The surface this binder covers on dihydrofolate reductase from Pseudomonadota is a patchwork of helices and loops, with greasy side chains lying among charged ones. The binder is a 68-residue minibinder with two helices.

Target sequence: MTTSSGQLTLIVATDLNNGIGINNTLPWRLPEDLAHFKRTTSGHAILMGRKTFDSIGRPLPNRRNIVITRNAGWQHDGVETAGSLQEAAALCAGAPAFIIGGAQIYAEALPLADRLIITRIAQTFDCDAFFPALDQQVWQETAREEHHSETSGLDYAFVTYERR

Starting binder: SEEELKKVFEEAEDFAIYYFRSFLKRNLKRLKKYGNSKKVYRKLAKEFFEFALEIFADFLEDYLRENQ

Co-folded model of the target and the binder:
């Protein structure tokens, strides 16, 4: 296993069934998670699939935006492109990087990741996209912050996992 | 600083725009079905702006805490 690249972290919010979205949108309203995402990723590289970028619509400020796409002709001002997850990680050249979706990119990245930061939302939502189930022999929970959102009524936790 | 606060506002705006696009996708059937109903438009707008306000409030709170 190579350790020459920088720390690769997956950041994601999931419902009780590892659901992450429906029709390329979030099924929940949890502004506290958007703030947490901003705090966690600001100043670092964020790596995403093209559908995730299209849902956001423009590059997020104060972050290095890298879009993974096989379409060599795709480009967008303020965005770096890579043809593969491996190419995207190489562009980061030892700096920390965050995978922010979608489902296919999470599935490809999970075997390579060093850390997971997962917002666990304690409800079930209608979802058509899912985060992979975690092998507890591979991933150890190392931190957990329990929260309640007064505005949405949701119970959630920010959970950190590290590779054993 | 004023420049740092401007960046906070810009990012909050980016997330509000992201939510607005997602909001429309989720509610498209309601808009098509009830497109001439002012009551439906008001309900959808209220839901959007309540969420957008919370994004701004949380981002500003974080900024103020970090600049104590």
């Amino acid at each position: 296993m190579t350790t020459s690249s920088g720390q690769l972290t997956l950041i994601v919010a999931t419902d009780l069934n590892n659901g992450i979205g429906i029709n390329n949108t979030l099924p929940w309203r949890l502004p506290e998670d958007l703030a947490h995402f901003k705090r966690t990723t600001s100043g670092h590289a964020i790596l995403m699939g093209r559908k995730t970028f299209d849902s956001i619509g423009r590059p997020l400020p104060n972050r290095r935006n890298i879009v993974i796409t096989r379409n060599a002709g795709w480009q967008h001002d303020g965005v770096e492109t890579a043809g593969s997850l491996q190419e995207a990680a190489a562009l980061c050249a030892g700096a920390p990087a965050f995978i922010i979706g979608g489902a296919q990119i999470y599935a490809e990245a999970l075997p390579l990741a060093d850390r997971l930061i997962i917002t666990r939302i304690a409800q079930t939502f209608d979802c058509d996209a899912f985060f992979p189930a975690l092998d507890q022999q591979v991933w150890q929970e190392t931190a957990r912050e329990e929260h309640h959102s007064e505005t949405s009524g949701l119970d959630y936790a920010f959970v950190t996992y590290e590779r054993r | 600083s004023e420049e740092e606060l401007k960046k906070v506002f810009e990012e909050a705006e980016d997330f509000a725009i992201y939510y607005f696009r997602s909001f429309l996708k989720r509610n498209l059937k309601r808009l098509k079905k009830y497109g001439n109903s002012k009551k439906v438009y008001r309900k959808l707008a209220k839901e959007f702006f309540e969420f957008a306000l919370e994004i701004f409030a949380d981002f500003l709170e974080d900024y103020l805490r970090e600049n104590q």

Every structure and every shift in binding described here is computed, not measured. Each trial alters the current lead, the best design so far. Changed residues always belong to the binder, and the partners they touch belong to the target.

## Trial 1

Q: The starting binder has no reliably modelled position on the target, so its contacts are unknown. Tyr18 to Lys in helix 1, Glu66 to Asn in helix 2: good idea or bad?

A: Bad idea; predicted binding drops. The variant cannot be placed reliably either, so contacts offer no explanation.

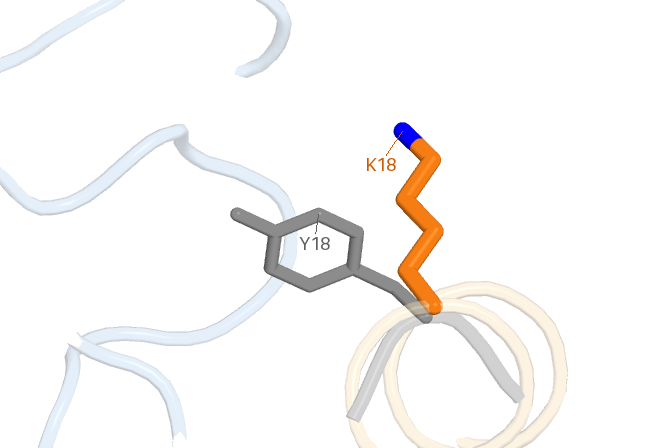
Tyr18 to Lys, with the old binder laid onto the new pose, the old side chain gray and the new orange; target residues, blue in close-ups, are too distant to draw. In every panel, a dashed line is a polar contact in that particular model; the description keeps to bonds found in a majority of the models.

## Trial 2

Q: Asp14 and Tyr18, in helix 1, have no known partners. Is binding preserved with Asp14 to Ile and Tyr18 to Phe?

A: Preserved and greatly improved, the prediction says, making this the current lead. Ile14 rests against target Arg58 and Leu60, and Phe18 against Thr25, Leu26 and Ser55. Shedding a charge and a hydroxyl probably makes this face easier to bury, though neither change can claim sole credit.

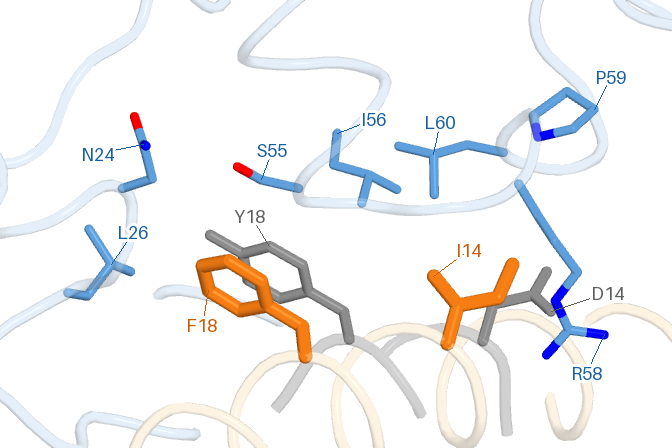
Asp14 to Ile and Tyr18 to Phe, with target Leu26, Ser55, Arg58 and Leu60.

## Trial 3

Q: Those same residues now touch the target around Leu60 and Leu26. Can Ile14 to Phe with Phe18 to Gly out-bind the current lead?

A: No, it is predicted to fall far short. Phe14 reaches additional target residues, but Gly18 holds nothing, and binder Lys7, Glu13 and Phe15 lose contacts. Glycine likely leaves a hole and loosens the helix, while the bulkier Phe14 may displace its neighbours.

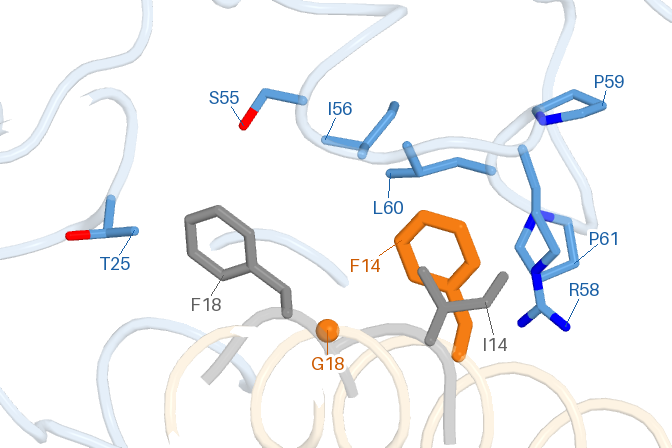
Ile14 to Phe and Phe18 to Gly, with target Thr25, Ser55, Arg58 and Leu60.

## Trial 4

Q: Tyr19 in helix 1 lies against target Leu26, Arg29 and Leu34, while Glu66 grazes Arg39. Tyr19 to Leu, Glu66 to Met: good idea or bad?

A: Bad idea; modelled binding weakens. Leu19 keeps only Leu34, and Met66 still just brushes Arg39. Losing the ring's reach may outweigh a new hydrogen bond from binder Arg26 to target Leu26's backbone.

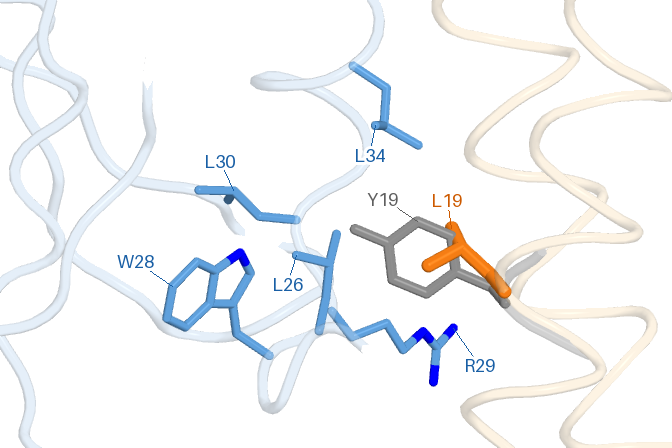
Tyr19 to Leu, with target Leu26, Arg29 and Leu34.

## Trial 5

Q: In helix 1, Phe15 nestles among target Leu34, Phe37 and Leu60, and Arg21 hydrogen-bonds to Ser55's backbone. Is binding preserved with Phe15 to Leu and Arg21 to His?

A: No, predicted binding is reduced. Leu15 touches only Leu34, and His21 has no lasting partner. Histidine may be too short for the backbone bond, though the two effects are not separated.

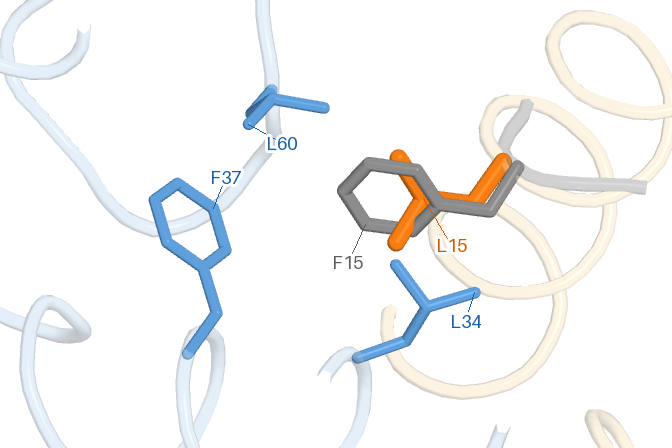
Phe15 to Leu, with target Leu34, Phe37 and Leu60.

## Trial 6

Q: In helix 1, Glu11 forms a salt bridge with target Arg63 and touches Lys38 and Pro61, while Ser22 meets Thr25. Glu66 skims Arg39. Can Glu11 to Arg, Ser22 to Asn and Glu66 to Arg beat the current lead?

A: No, computed binding falls far short, and the binder's placement becomes uncertain. A plausible cause is repulsion between the added arginines and this positive patch.

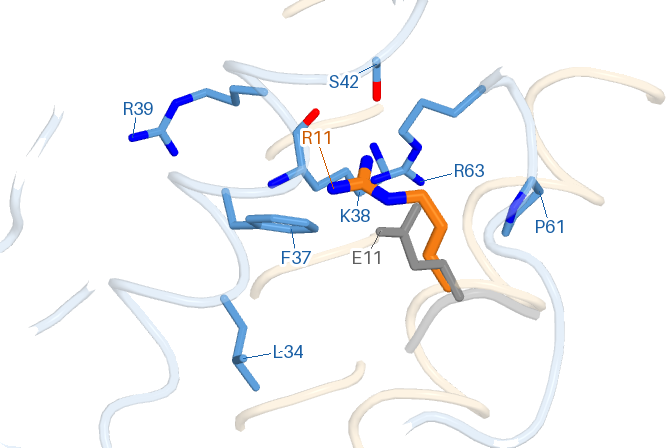
Glu11 to Arg, overlaid on the earlier pose, with target Lys38, Pro61 and Arg63.

## Trial 7

Q: Arg21 bonds to target Ser55, and Phe59 in helix 2 covers Leu34, Ala35 and Lys38. Arg21 to Lys, Phe59 to Ala: good idea or bad?

A: Bad idea; predicted binding drops sharply. Lys21 keeps the bond, but Ala59 hardly reaches Lys38. Binder Asp58 and Asp62 now pair with that lysine, Asp62 abandoning target Arg39. The missing ring is the likelier culprit.

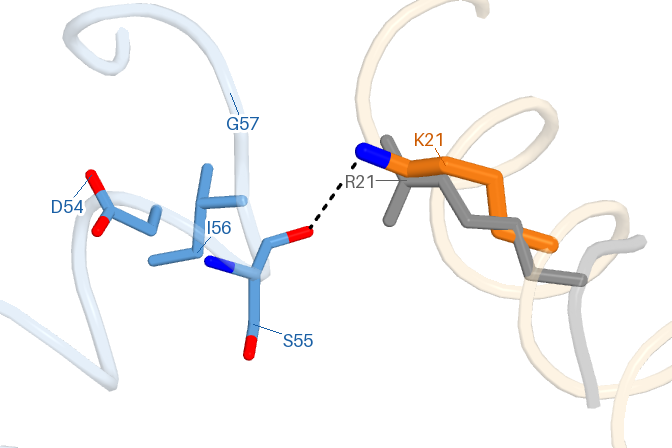
Arg21 to Lys, with target Asp54, Ser55 and Ile56.

## Trial 8

Q: In helix 2, Glu50 has no regular partner, and Asp58 sits near target Glu32, another negative charge. Is binding preserved with Glu50 to Ser and Asp58 to Leu?

A: Preserved and improved in the prediction, so both changes join the current lead. Ser50 stays unengaged, while Leu58 leans on target Pro31 and Glu32. Trading repulsion for packing probably helps, although that change is not tested alone.

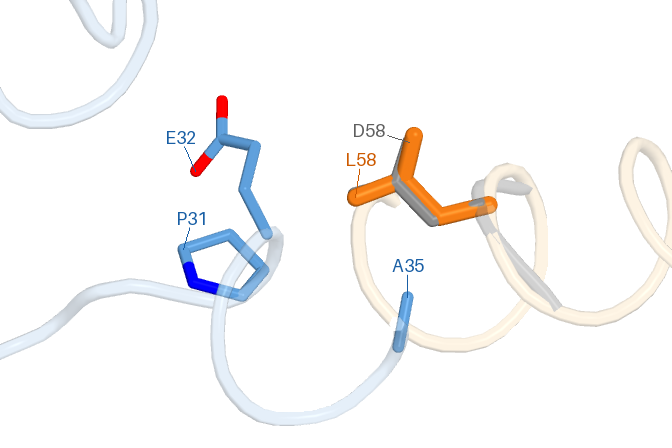
Asp58 to Leu, with target Pro31, Glu32 and Ala35.

## Trial 9

Q: Arg21 still holds target Ser55, and Phe59 still covers Leu34, Ala35 and Lys38. Can Arg21 to Lys with Phe59 to Ala out-bind the current lead in this new setting?

A: No, modelled binding falls short. Neither new residue keeps a stable contact. Binder Leu58 gains target Ala35, apparently too little to replace the ring.

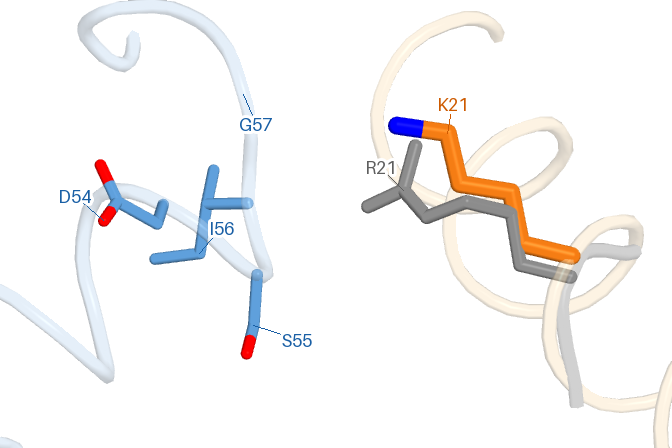
Arg21 to Lys, beside target Asp54 through Gly57.

## Trial 10

Q: In helix 1, Arg21 bonds to target Ser55 and Arg26 brushes Leu26. Arg21 to Lys, Arg26 to Val: good idea or bad?

A: Neither, really. Predicted binding holds about steady, and the current lead stays. Lys21 keeps the backbone bond and Val26 gives up only a marginal contact, so little seems lost.

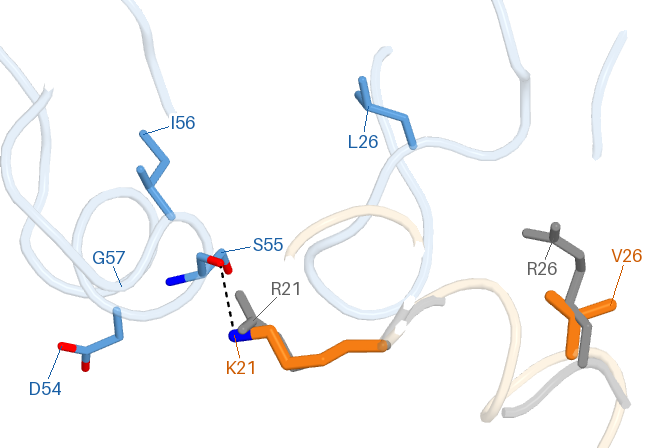
Arg21 to Lys and Arg26 to Val, with target Leu26 and Ser55.

## Trial 11

Q: Ile14 touches target Arg58 and Leu60, Glu47 in helix 2 grazes Arg29, and Phe59 covers Leu34, Ala35 and Lys38. Is binding preserved with Ile14 to Leu, Glu47 to Met and Phe59 to Tyr?

A: Yes, computed binding is essentially preserved, but the changes are not kept. Leu14 adds Ile56, Tyr59 retains the ring's partners, and Met47 sits free. Binder Tyr19 gains a backbone bond to target Leu30, while binder Phe15 and Phe51 lose some packing. These shifts may cancel.

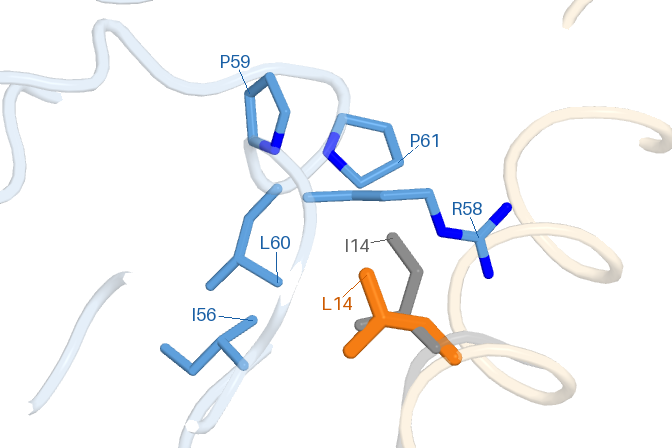
Ile14 to Leu, with target Ile56, Arg58 and Leu60.

## Trial 12

Q: Arg21 bonds to target Ser55, and Glu54 in helix 2 touches Pro31 and Thr151 near the like-charged Glu32. Can Arg21 to Lys with Glu54 to Asp out-bind the current lead?

A: No, the prediction is roughly a tie, so nothing carries forward. Asp54 keeps the packing and avoids Glu32, while Lys21 only skims target Asp54 and Ser55. Less repulsion may offset the lost bond.

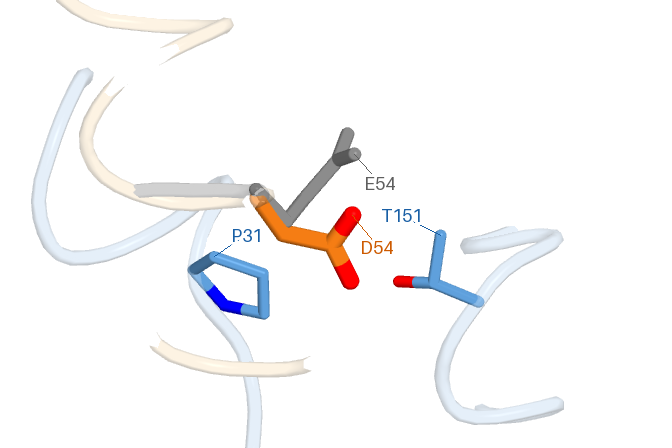
Glu54 to Asp, with target Pro31 and Thr151.

## Trial 13

Q: Ala16 in helix 1 has no lasting contact, Arg21 bonds to target Ser55, and Ile55 in helix 2 touches Leu34. Ala16 to Thr, Arg21 to Lys, Ile55 to Leu: good idea or bad?

A: Good idea; predicted affinity rises, and all three enter the current lead. Thr16 remains unengaged, Lys21 keeps the bond, and Leu55 spans Pro31 and Leu34. Binder Glu54 gains a salt bridge to target Arg29 and a hydrogen bond to Thr151. Helix 2 may sit more snugly, but the credit belongs to the set.

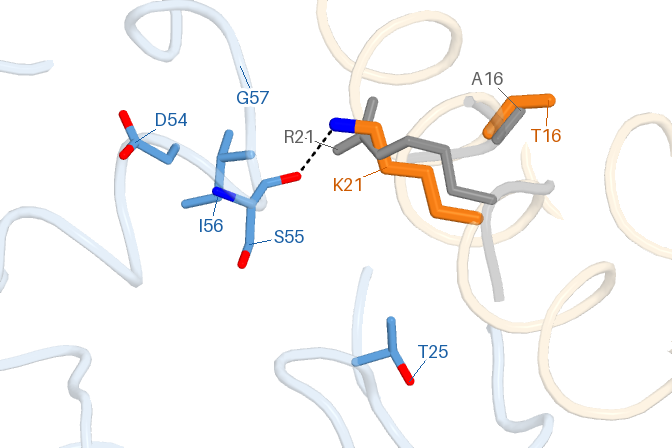
Arg21 to Lys and Ala16 to Thr, with target Thr25, Asp54 and Ser55.

## Trial 14

Q: Glu10 in helix 1 forms a salt bridge with target Arg58, and Ile14 touches Arg58 and Leu60. Is binding preserved with Glu10 to Asp and Ile14 to Val?

A: No, it is expected to weaken. Asp10 loses the bridge, as does binder Glu13, and Val14 trades Leu60 for Pro61. Despite some new contacts nearby, the shorter side chains seem to grip this loop less well.

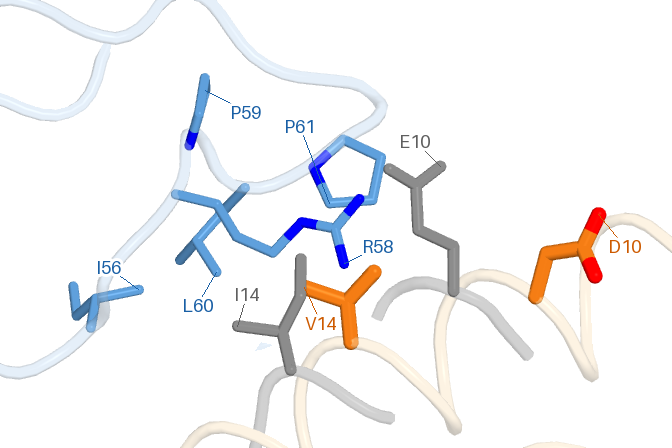
Glu10 to Asp and Ile14 to Val, with target Arg58, Leu60 and Pro61.

## Trial 15

Q: In helix 1, Lys25 touches target Thr25 and bonds to Asn23's backbone, while Arg26 bonds to Leu26's. Phe51 in helix 2 rests on Arg29 and Pro31. Can Lys25 to Val, Arg26 to Pro and Phe51 to Leu beat the current lead?

A: No, predicted binding falls short. Leu51 keeps its partners, but Val25 and Pro26 let go, and binder Ser22 and Glu54 lose polar bonds. Proline may distort the helix, and new packing elsewhere apparently cannot compensate.

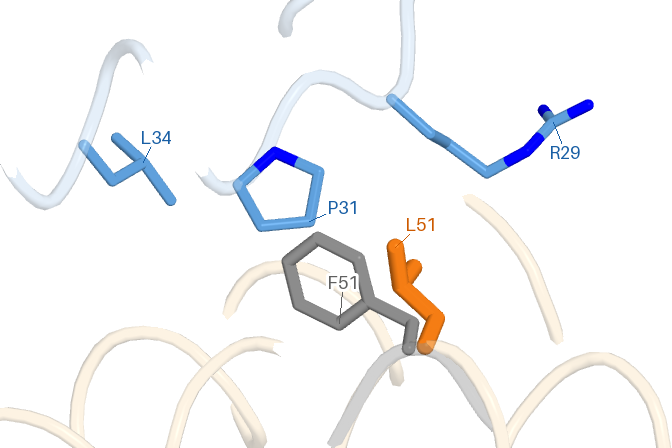
Phe51 to Leu, with target Arg29, Pro31 and Leu34.

## Trial 16

Q: Phe15 meets target Leu34, Phe37 and Leu60, and Glu54 engages Arg29, Pro31 and Thr151 near Glu32. Phe15 to Leu, Glu54 to Asp: good idea or bad?

A: Neither; modelled binding hardly moves, and the current lead stands. Leu15 keeps only Leu34, while Asp54 retains its partners and clears Glu32. Eased repulsion may balance the lost packing, or the ring may be dispensable.

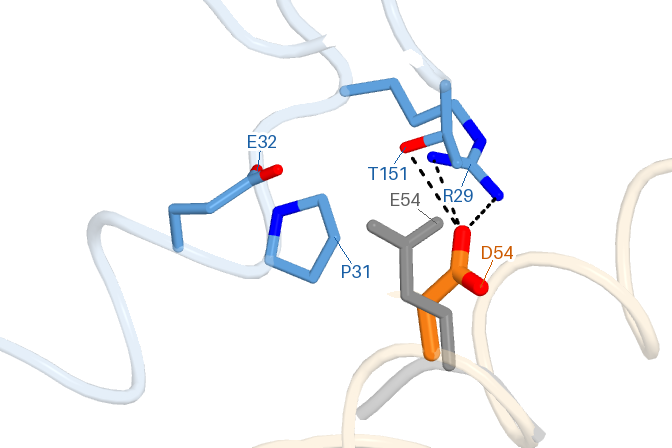
Glu54 to Asp, with target Arg29, Pro31, Glu32 and Thr151.

## Trial 17

Q: Glu10 and Glu11 pair with target Arg58 and Arg63 respectively, and Tyr19 lies on Arg29. Is binding preserved with Glu10 to Asp, Glu11 to Tyr and Tyr19 to Asp?

A: No, predicted binding is greatly reduced, leaving no dependable placement to inspect. Disrupted salt bridges and the loss of the Tyr19 ring are plausible causes.

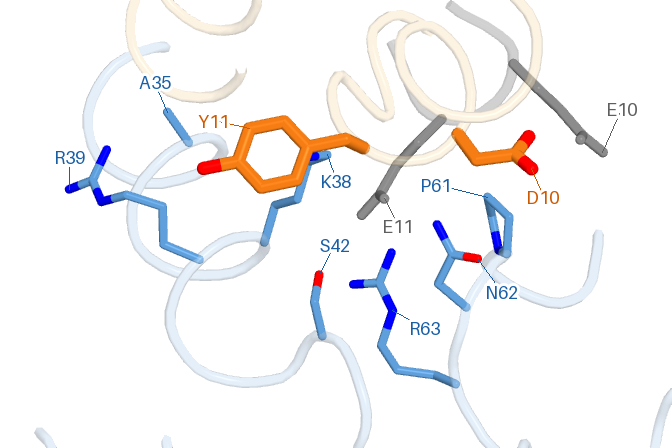
Glu11 to Tyr and Glu10 to Asp, overlaid on the earlier pose, with target Lys38, Pro61 and Arg63.

## What this target wants

The best design comes from trial 13, with a confidently modelled interface and far better predicted binding than the start. It carries Ile14 and Phe18 from trial 2, Ser50 and Leu58 from trial 8, and then Thr16, Lys21 and Leu55.

Final binder: SEEELKKVFEEAEIFTIFYFKSFLKRNLKRLKKYGNSKKVYRKLAKEFFSFALELFALFLEDYLRENQ

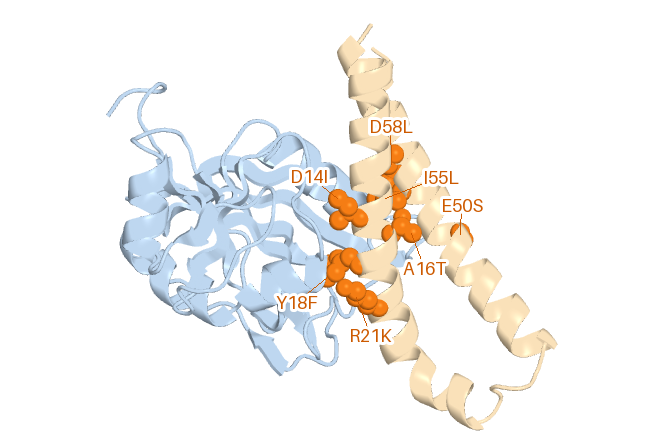
The final complex, with the target pale blue, the binder pale orange and side chains that differ from the start as orange spheres.

The predictions favor a hydrophobic face spanning both helices, although every trial combines changes, so individual preferences are inferences. On helix 1, that means Ile or Leu at 14 against target Leu60, Phe or perhaps Leu at 15, and rings at 18 and 19 by target Leu26 and Arg29. On helix 2, it means leucines at 55 and 58 around target Pro31, and Phe or Tyr at 59 over target Leu34, Ala35 and Lys38.

Around that core, they favor glutamates at binder positions 10, 11 and 13 facing target Arg58 and Arg63, an acid at 54 facing Arg29, and long hydrogen-bond donors at 21 and 25 reaching the target's backbone. They argue against an acid at 58 beside target Glu32, replacing binder Glu11, shrinking the rings at 18 or 59 to tiny side chains, and putting glycine or proline in helix 1.